Replacements in an antibody Fv against a bacterial HicB antitoxin

The starting design was an antibody Fv directed at a HicB family antitoxin from a bacterial type II toxin-antitoxin system. All structures and binding effects here were predicted by a model, and experiments might show otherwise.

Target: MRNYQFTVIVQQDEEGNYLAICPALQGCYAEGETPEEALGYLREVIQLHIEDRQARQEPIYEELFSQRLDIAA

Starting design: VH: EVQLVESGGGLVQPGGSLRLSCAASGFTFSDYMMSWVRQAPGKGPEWVANINKSGTRTHYVDSVKGRFTISRDNAKNSLYLQMNSLRAEDTAVYYCARVEGPFRSFDYWGQGTLVTVSS VL: DIQMTQSPSSLSASVGDRVTVTCRASEFISFFLNWYQQKPGKAPKVLIYAAVKLESGVPSRFSGSGSGTDFTLTISSLQPEDFATYYCQQGWSRALTFGQGTKLEIK

This is the structural model for those sequences.
């Protein structure tokens, strides 16, 4: 058994819903009415992405680091 | 046992109004997003509207926007659909459905109530 | 809106046959695909959620596969009670949509 660690991001959309995103896995997000619900749902979606890649024998790359960048626009 | 029971369907003329109700039991109603899904004769299901747990956010299929209003009363374990300016193409069986989890499956459905819009 | 296209539209099969039904989404929907069975005069009943997860109480002869845009429902050994119409439904966008259905008939 292997434990995975992913950085996740929680954002609030224009309607006030919370979107939890796992950037390391394409298409891995979930919506919730609170940040806690969105994160709980995201755990379920992450699990499916892990299981799918394991079944297809595809690698799951772990994050080395994450960083916030300041960009002038 | 989860139960959803729709009522309020009937025969109505074009341009008329109906109010559908759904009585929920066997689960904590306020913990779930709820939906109305309709099915015209001989056709597949069509999602109509969703309402979040608290009743503060709603979404509608484009064909009913401005005419239908979904609402809920969590104290009465009830879901409602106010249908105004009804058209012949709104003729369908209307189901109350519970929405489950992040994948938005409809895991429990009522028996449906028939709405017929005809001259 | 995300269009869901099922194939075939109808299918004739015998008891004991292995049956597959496909569903294609017009855009990427990840694993947000649910399958339903509907018998005449009854509401639809969920069989598979999250593309691959069997709903509690559904016989193990039913299975789902796929992700992204292409999805398959499989019945491994058809039983008499499985003759029904099957629908897929995406839960990815807020505008939820169903496929047009696949009617499974006895041969």
């Amino acid at each position: 058994m292997r434990n995975y660690q992913f950085t996740v991001i929680v954002q609030q959309d224009e309607e006030g819903n919370y979107l939890a995103i796992c950037p390391a896995l394409q298409g891995c997000y979930a919506e919730g009415e609170t940040p806690e619900e969105a994160l709980g749902y995201l755990r379920e979606v992450i699990q499916l992405h892990i299981e799918d890649r394991q079944a297809r024998q595809e690698p799951i790359y772990e994050e080395l680091f994450s960083q916030r960048l300041d960009i002038a626009a | 046992e989860v139960q959803l029971v729709e009522s309020g369907g009937g025969l109505v003329q074009p341009g008329g109004s109906l109010r559908l109700s759904c009585a929920a039991s066997g689960f904590t109603f306020s913990d779930y997003m709820m939906s109305w899904v309709r099915q015209a004769p001989g056709k597949g299901p069509e999602w109509v509207a969703n309402i979040n747990k608290s009743g503060t956010r709603t979404h509608y299929v484009d064909s009913v926007k401005g005419r239908f209003t979904i609402s809920r009363d969590n104290a009465k374990n009830s879901l409602y659909l106010q249908m105004n300016s009804l058209r012949a193409e709104d003729t369908a069986v209307y189901y109350c459905a519970r929405v489950e989890g992040p994948f938005r499956s409809f895991d429990y459905w009522g028996q449906g109530t028939l709405v017929t819009v005809s001259s | 809106d995300i269009q869901m296209t099922q194939s075939p539209s109808s299918l004739s099969a015998s008891v004991g046959d292995r049956v597959t039904v496909t569903c294609r989404a017009s855009e990427f929907i990840s694993f947000f695909l649910n399958w339903y069975q509907q018998k005449p005069g009854k509401a639809p009943k969920v069989l598979i959620y999250a593309a691959v997860k069997l709903e509690s109480g559904v016989p193990s002869r039913f299975s789902g596969s796929g992700s992204g845009t292409d999805f398959t429902l499989t019945i491994s050994s058809l039983q008499p009670e499985d003759f029904a119409t099957y629908y897929c439904q995406q839960g990815w966008s807020r505008a939820l949509t169903f496929g047009q259905g696949t009617k499974l008939e006895i041969k």

Numbering is sequential along each chain. Binder residues carry VH or VL, and residues without a prefix belong to the target.

At the start, CDR-H3 lay against a target helix, with VH P102 on Y41, E44 and V45, and VH F103 on V45 and L48. CDR-L1 continued along that helix to H49 and D52, while VL W92 rested on the strand residue Y29. The rest of the site was largely acidic: VH K53 paired with E37, VH R104 with E31, and VL R94 with D13, E15 and E31. Each trial was compared with the reference, the best design up to that point.

Trial 1. Grafting VH G101I/VH P102R/VL A50G onto the reference greatly loosened its predicted grip. VH I101 packed on Y41 and VH R102 formed a salt bridge with E44, but both VH 102 and VL F32 lost V45. VL G50, like the alanine, only grazed L48. The new charge pair may have been poor compensation for uncovering a hydrophobic helix residue.

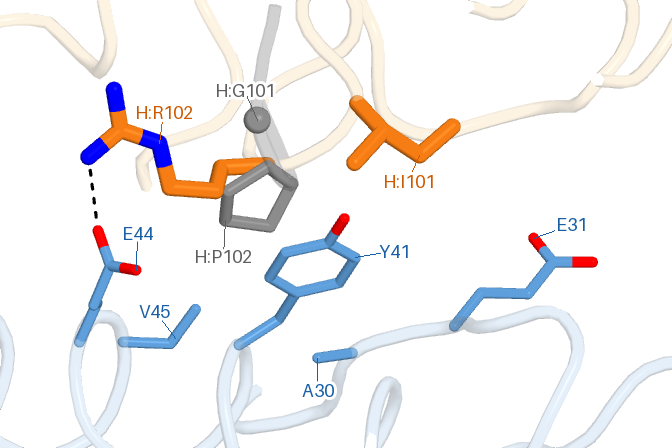
VH G101I/P102R near target E31, Y41, E44 and V45, with old side chains gray, new ones orange and target residues blue. Throughout, dashed lines are the polar contacts of just the one model drawn; the description keeps to bonds found in a majority of the models.

Trial 2. With VH K53N/VL W92M in place, the binder underperformed the reference in the prediction. The CDR-H2 lysine had packed on E33, made a backbone hydrogen bond to it and paired with E37; the shorter, neutral asparagine held none of these. VL M92 still packed on Y29, and a new salt bridge from VH R57 to E33 apparently fell short of repairing the loss.

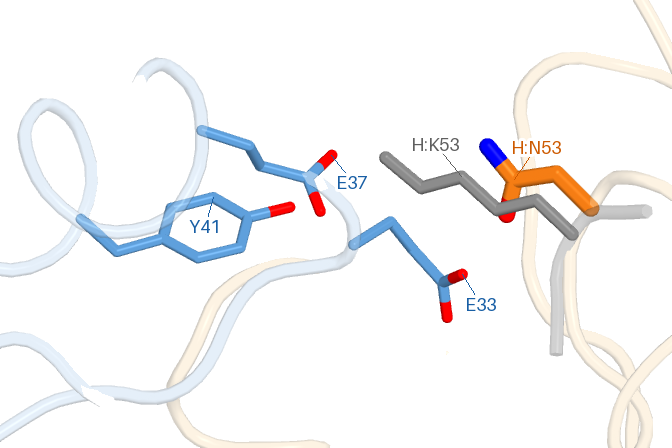
VH K53N near target E33, E37 and Y41.

Trial 3. With VH P102W/R104K, predicted binding came out far weaker. The bulky tryptophan kept Y41 but left E44 and V45 for the strand at Y29, A30 and E31. VH K104 did not sustain the arginine's salt bridge with E31, and VL F32 lost V45. Both the helix packing and a strand anchor had deteriorated.

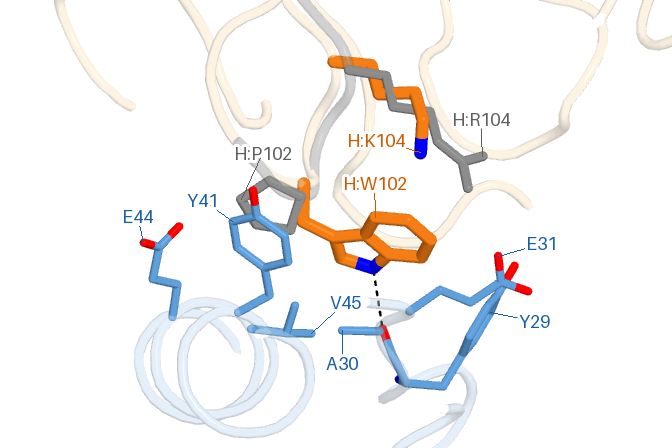
VH P102W/R104K near target Y29, E31, Y41 and V45.

Trial 4. VH N52H/VL A50I registered a steep fall in predicted affinity. VH N52 had packed on E33, and VL A50 had sat at the edge of L48. Both replacements added bulk, but the complex could not be placed reliably, so no contacts were available to explain the result.

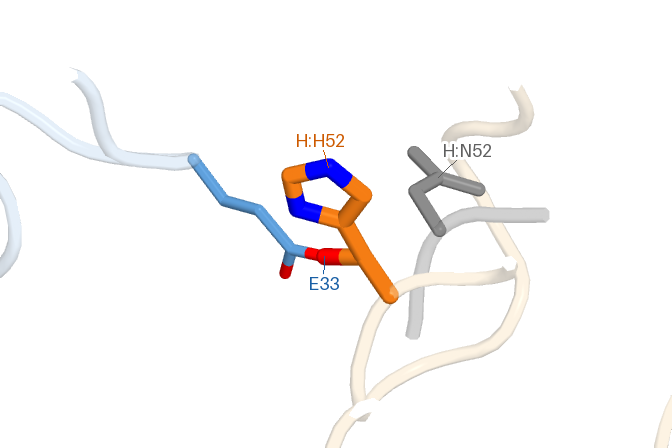
VH N52H beside target E33.

Trial 5. Computed against the reference, VH G101L/VL W92Y was positive for binding. Leucine packed on Y41, which the CDR-H3 glycine had hardly reached. In CDR-L3, tyrosine kept the packing on Y29 and added a backbone hydrogen bond to it. VH R104 also hydrogen bonded to Y29, and CDR-L1 gained packing on Q26 and G27, although VH P102 lost E44. Fuller coverage of the two target tyrosines plausibly helped, and this design became the reference.

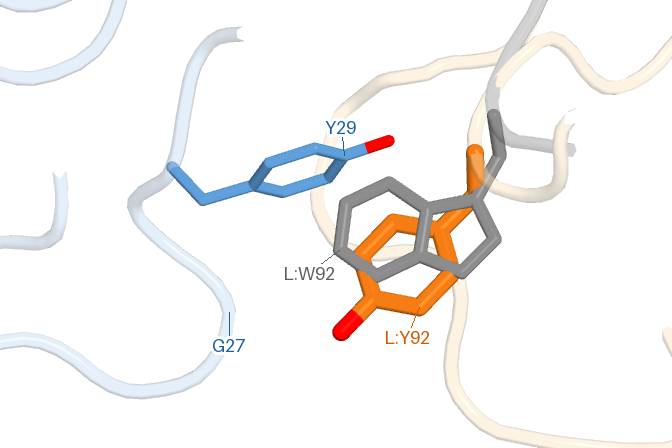
VL W92Y beside target G27 and Y29.

Trial 6. VL Y49F/A50M was a predicted regression from the reference. Framework position VL 49 made no lasting contact with either ring. VL M50 reached L48, but VH F103 lost V45 and L48, and VL F31 lost L48 too. The longer side chain may have displaced better packing than it supplied.

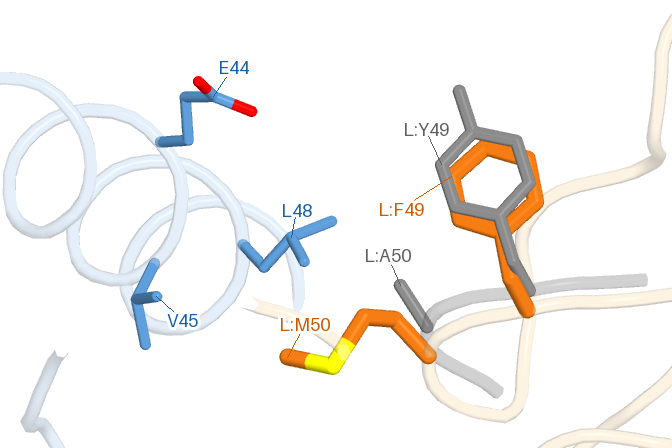
VL Y49F/A50M near target E44, V45 and L48.

Trial 7. Adding VH M33K/VL F31L tightened the modelled grip on the target. In CDR-H1, a methionine with no stable partner became a lysine paired with E31. VL L31 covered L48, H49 and D52 as phenylalanine had, and VH P102 regained E44. The added positive charge suited the acidic strand and was the more visible explanation, though neither replacement was tested alone. Both were carried into the new reference.

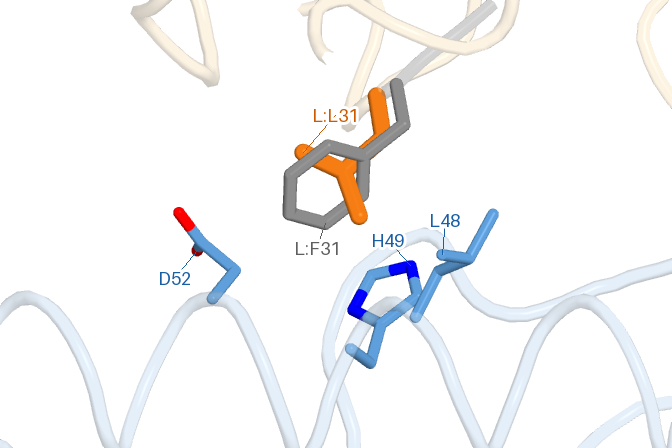
VL F31L against target L48, H49 and D52.

Trial 8. Carrying VL L31F/G91N, the binder was predicted to fall far short of the reference. The restored phenylalanine touched the same helix residues, and VL N91 only brushed Y29, as glycine had. Elsewhere, VH K33 lost E31, VL F32 lost V45, and VL K53 moved from L48 to E51. Since earlier references had accommodated VL F31, crowding at VL 91 was a reasonable but unproven suspect.

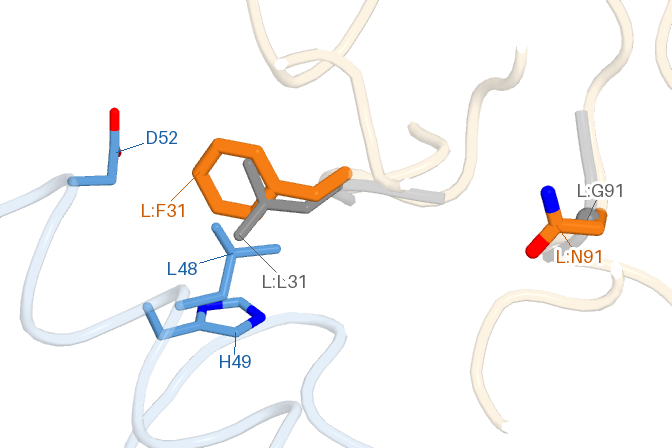
VL L31F/G91N, with target L48, H49 and D52.

Trial 9. With VH N52Y/P102M, computed binding was much weaker than for the reference. VH Y52 extended its packing from E33 to N17 and E31, hydrogen bonding to the latter, and VH M102 retained the proline's partners. However, VL L31 lost L48, VL F32 lost V45 and VL Y92 lost G27. Larger VH side chains may have disturbed the seating of VL.

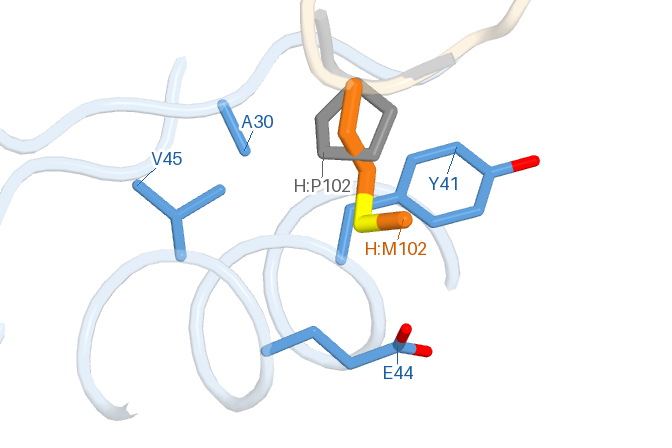
VH P102M near target Y41, E44 and V45.

Trial 10. VH R57I/VL K53R/VL R94Y registered a rise in predicted affinity. VH I57 exchanged hydrogen bonds to the backbone of E15 and G16 for packing on E15 and N17. VL R53 paired with E51 where lysine had packed on L48, and VH L101 gained E31. VL Y94 gave up the salt bridges to D13, E15 and E31 without finding a steady partner. Those bridges were evidently dispensable in this combination, perhaps because VH K33 and VH R104 already served E31. This design became the reference.

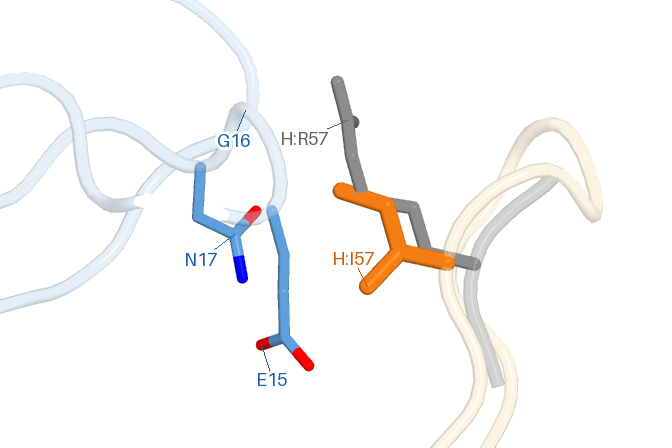
VH R57I beside target E15, G16 and N17.

Trial 11. The computed outcome of VH P102H/VL V52L was strongly negative for binding. Histidine kept the proline's partners, and VL L52 reached D52, whereas valine had only skirted L48. VL R53 gained L48, but VH L101 lost E31, VH F103 lost E44 and VL F32 lost V45. Proline may have mattered for holding the shape of CDR-H3 as well as for its own contacts.

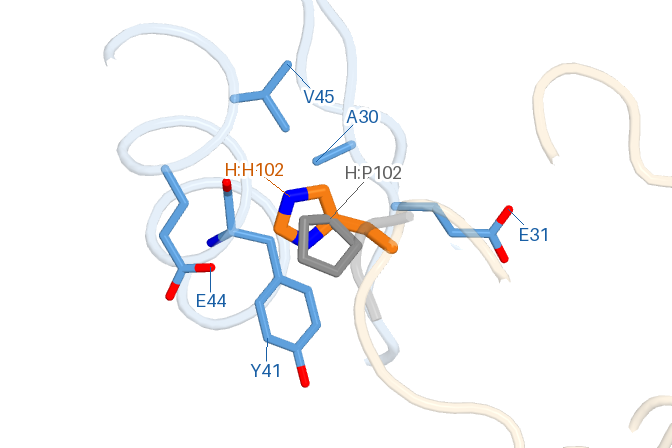
VH P102H near target Y41, E44 and V45.

Trial 12. VH K53R/T58S brought essentially no predicted change from the reference. Arginine preserved the lysine's contacts with E33 and E37 and added a salt bridge to E33, while VH 58 stayed marginal to E15. Either long, basic side chain seemed adequate at VH 53, and the reference was retained.

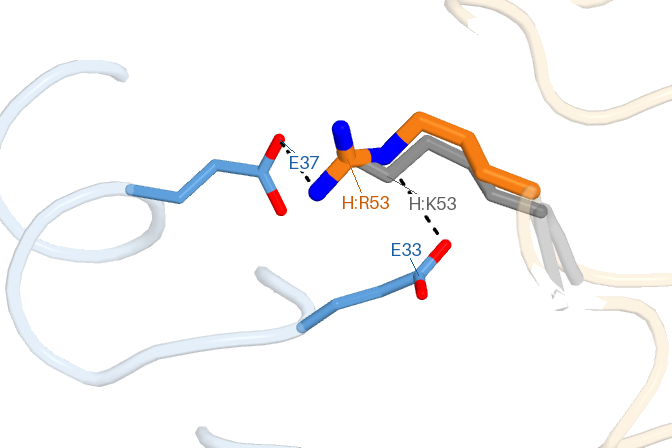
VH K53R beside target E33 and E37.

Trial 13. Introducing VH H59N/P102V sharply weakened the predicted hold on the target. Asparagine scarcely reached E15, which the CDR-H2 histidine had both packed on and hydrogen bonded to. VH V102 kept only Y41, and VH L101 lost E31, although VH R104 gained packing on Y29. The losses at the loop and the helix could both have contributed.

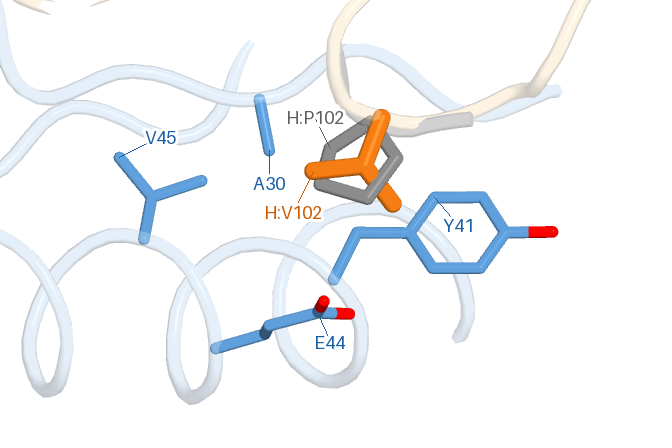
VH P102V near target Y41, E44 and V45.

Trial 14. With VH K53R/VL S30T/VL Y49F installed, the modelled binder trailed the reference. VH R53 behaved as in trial 12, which pointed toward the VL replacements. VL T30 packed on G27 and H49 but lacked the serine's hydrogen bonds to H49 and the G27 backbone, possibly because its methyl group misdirected the hydroxyl. VL F49 lost a faint contact with E44, VH F103 also left E44, and VL F28 left G27.

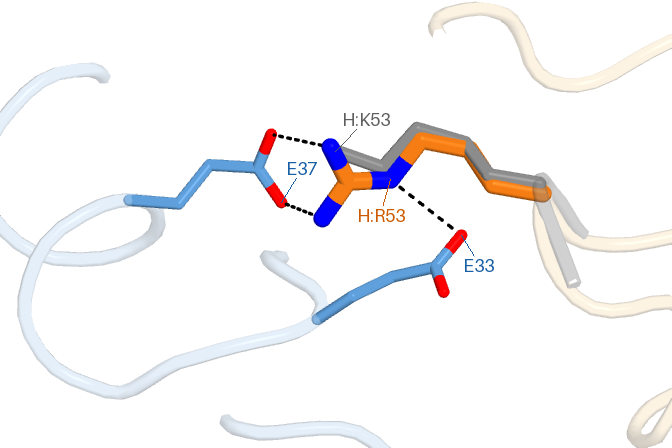
VH K53R with target E33 and E37.

Trial 15. With VH K33Q/VH P102L/VL F32L, predicted binding came out far below the reference. The replacements removed a charge paired with E31, the proline on the helix and a ring spanning Y29 and V45. No dependable bound arrangement emerged, so the loss could not be traced to any one of them.

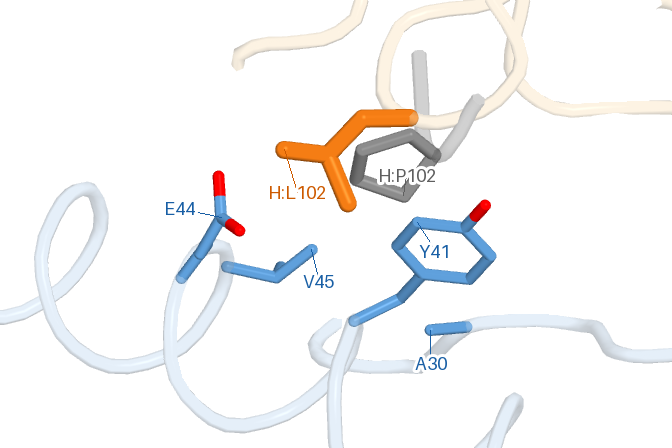
VH P102L near target Y41, E44 and V45.

Trial 16. VH L101I/VL A50M/VL R53W registered a large drop in predicted affinity. VH I101 kept E31 and Y41. VL M50 and VL W53 both packed on L48, and the tryptophan touched E51 without the arginine's salt bridge. VH P102 lost E44, and VH F103 lost E44 and V45. As in trial 6, extra bulk in CDR-L2 coincided with CDR-H3 losing helix contacts, suggesting crowding.

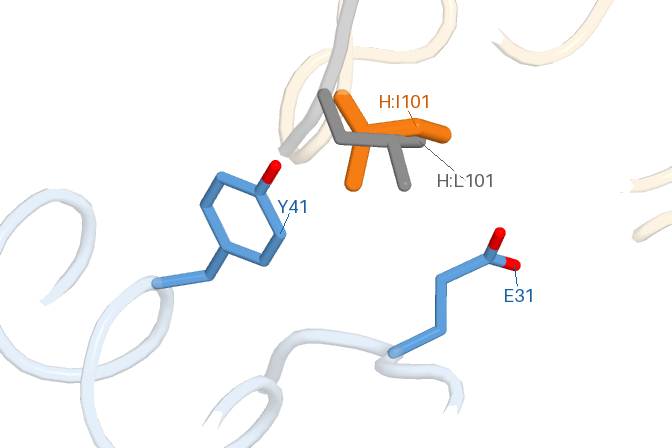
VH L101I beside target E31 and Y41.

The best design overall came from trial 10 and carried VH M33K/R57I/G101L and VL F31L/K53R/W92Y/R94Y. It was predicted to bind far better than the start, with a confidently modelled interface.

Final design: VH: EVQLVESGGGLVQPGGSLRLSCAASGFTFSDYKMSWVRQAPGKGPEWVANINKSGTITHYVDSVKGRFTISRDNAKNSLYLQMNSLRAEDTAVYYCARVELPFRSFDYWGQGTLVTVSS VL: DIQMTQSPSSLSASVGDRVTVTCRASEFISLFLNWYQQKPGKAPKVLIYAAVRLESGVPSRFSGSGSGTDFTLTISSLQPEDFATYYCQQGYSYALTFGQGTKLEIK

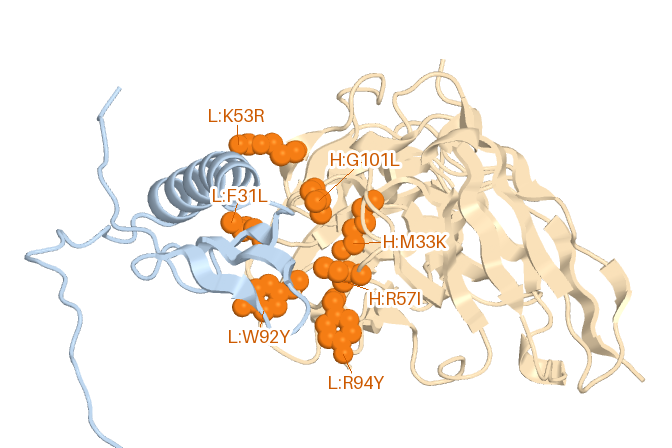
The whole final complex, with the target pale blue, the binder pale orange and side chains that differ from the start as orange spheres.

For this target, the predictions favored close hydrophobic packing along Y41, V45 and L48, supplied by VH L101, VH P102, VH F103, VL L31 and VL F32. Around that core they favored basic side chains facing glutamates: VH K33 and VH R104 at E31, lysine or arginine at VH 53 for E33 and E37, and VL R53 at E51. VL Y92 suited Y29, VL S30 hydrogen bonded to G27 and H49, and VH H59 and VH I57 covered E15.

The predictions disfavored designs that replaced VH P102, enlarged VH N52, VL A50 or VL G91, or gave up the hydrogen bonds of VL S30 or VH H59. These changes always came with others, so their individual costs remained uncertain. The most persistent warning was loss of packing on V45, which repeatedly accompanied weaker predicted binding even when new contacts formed elsewhere.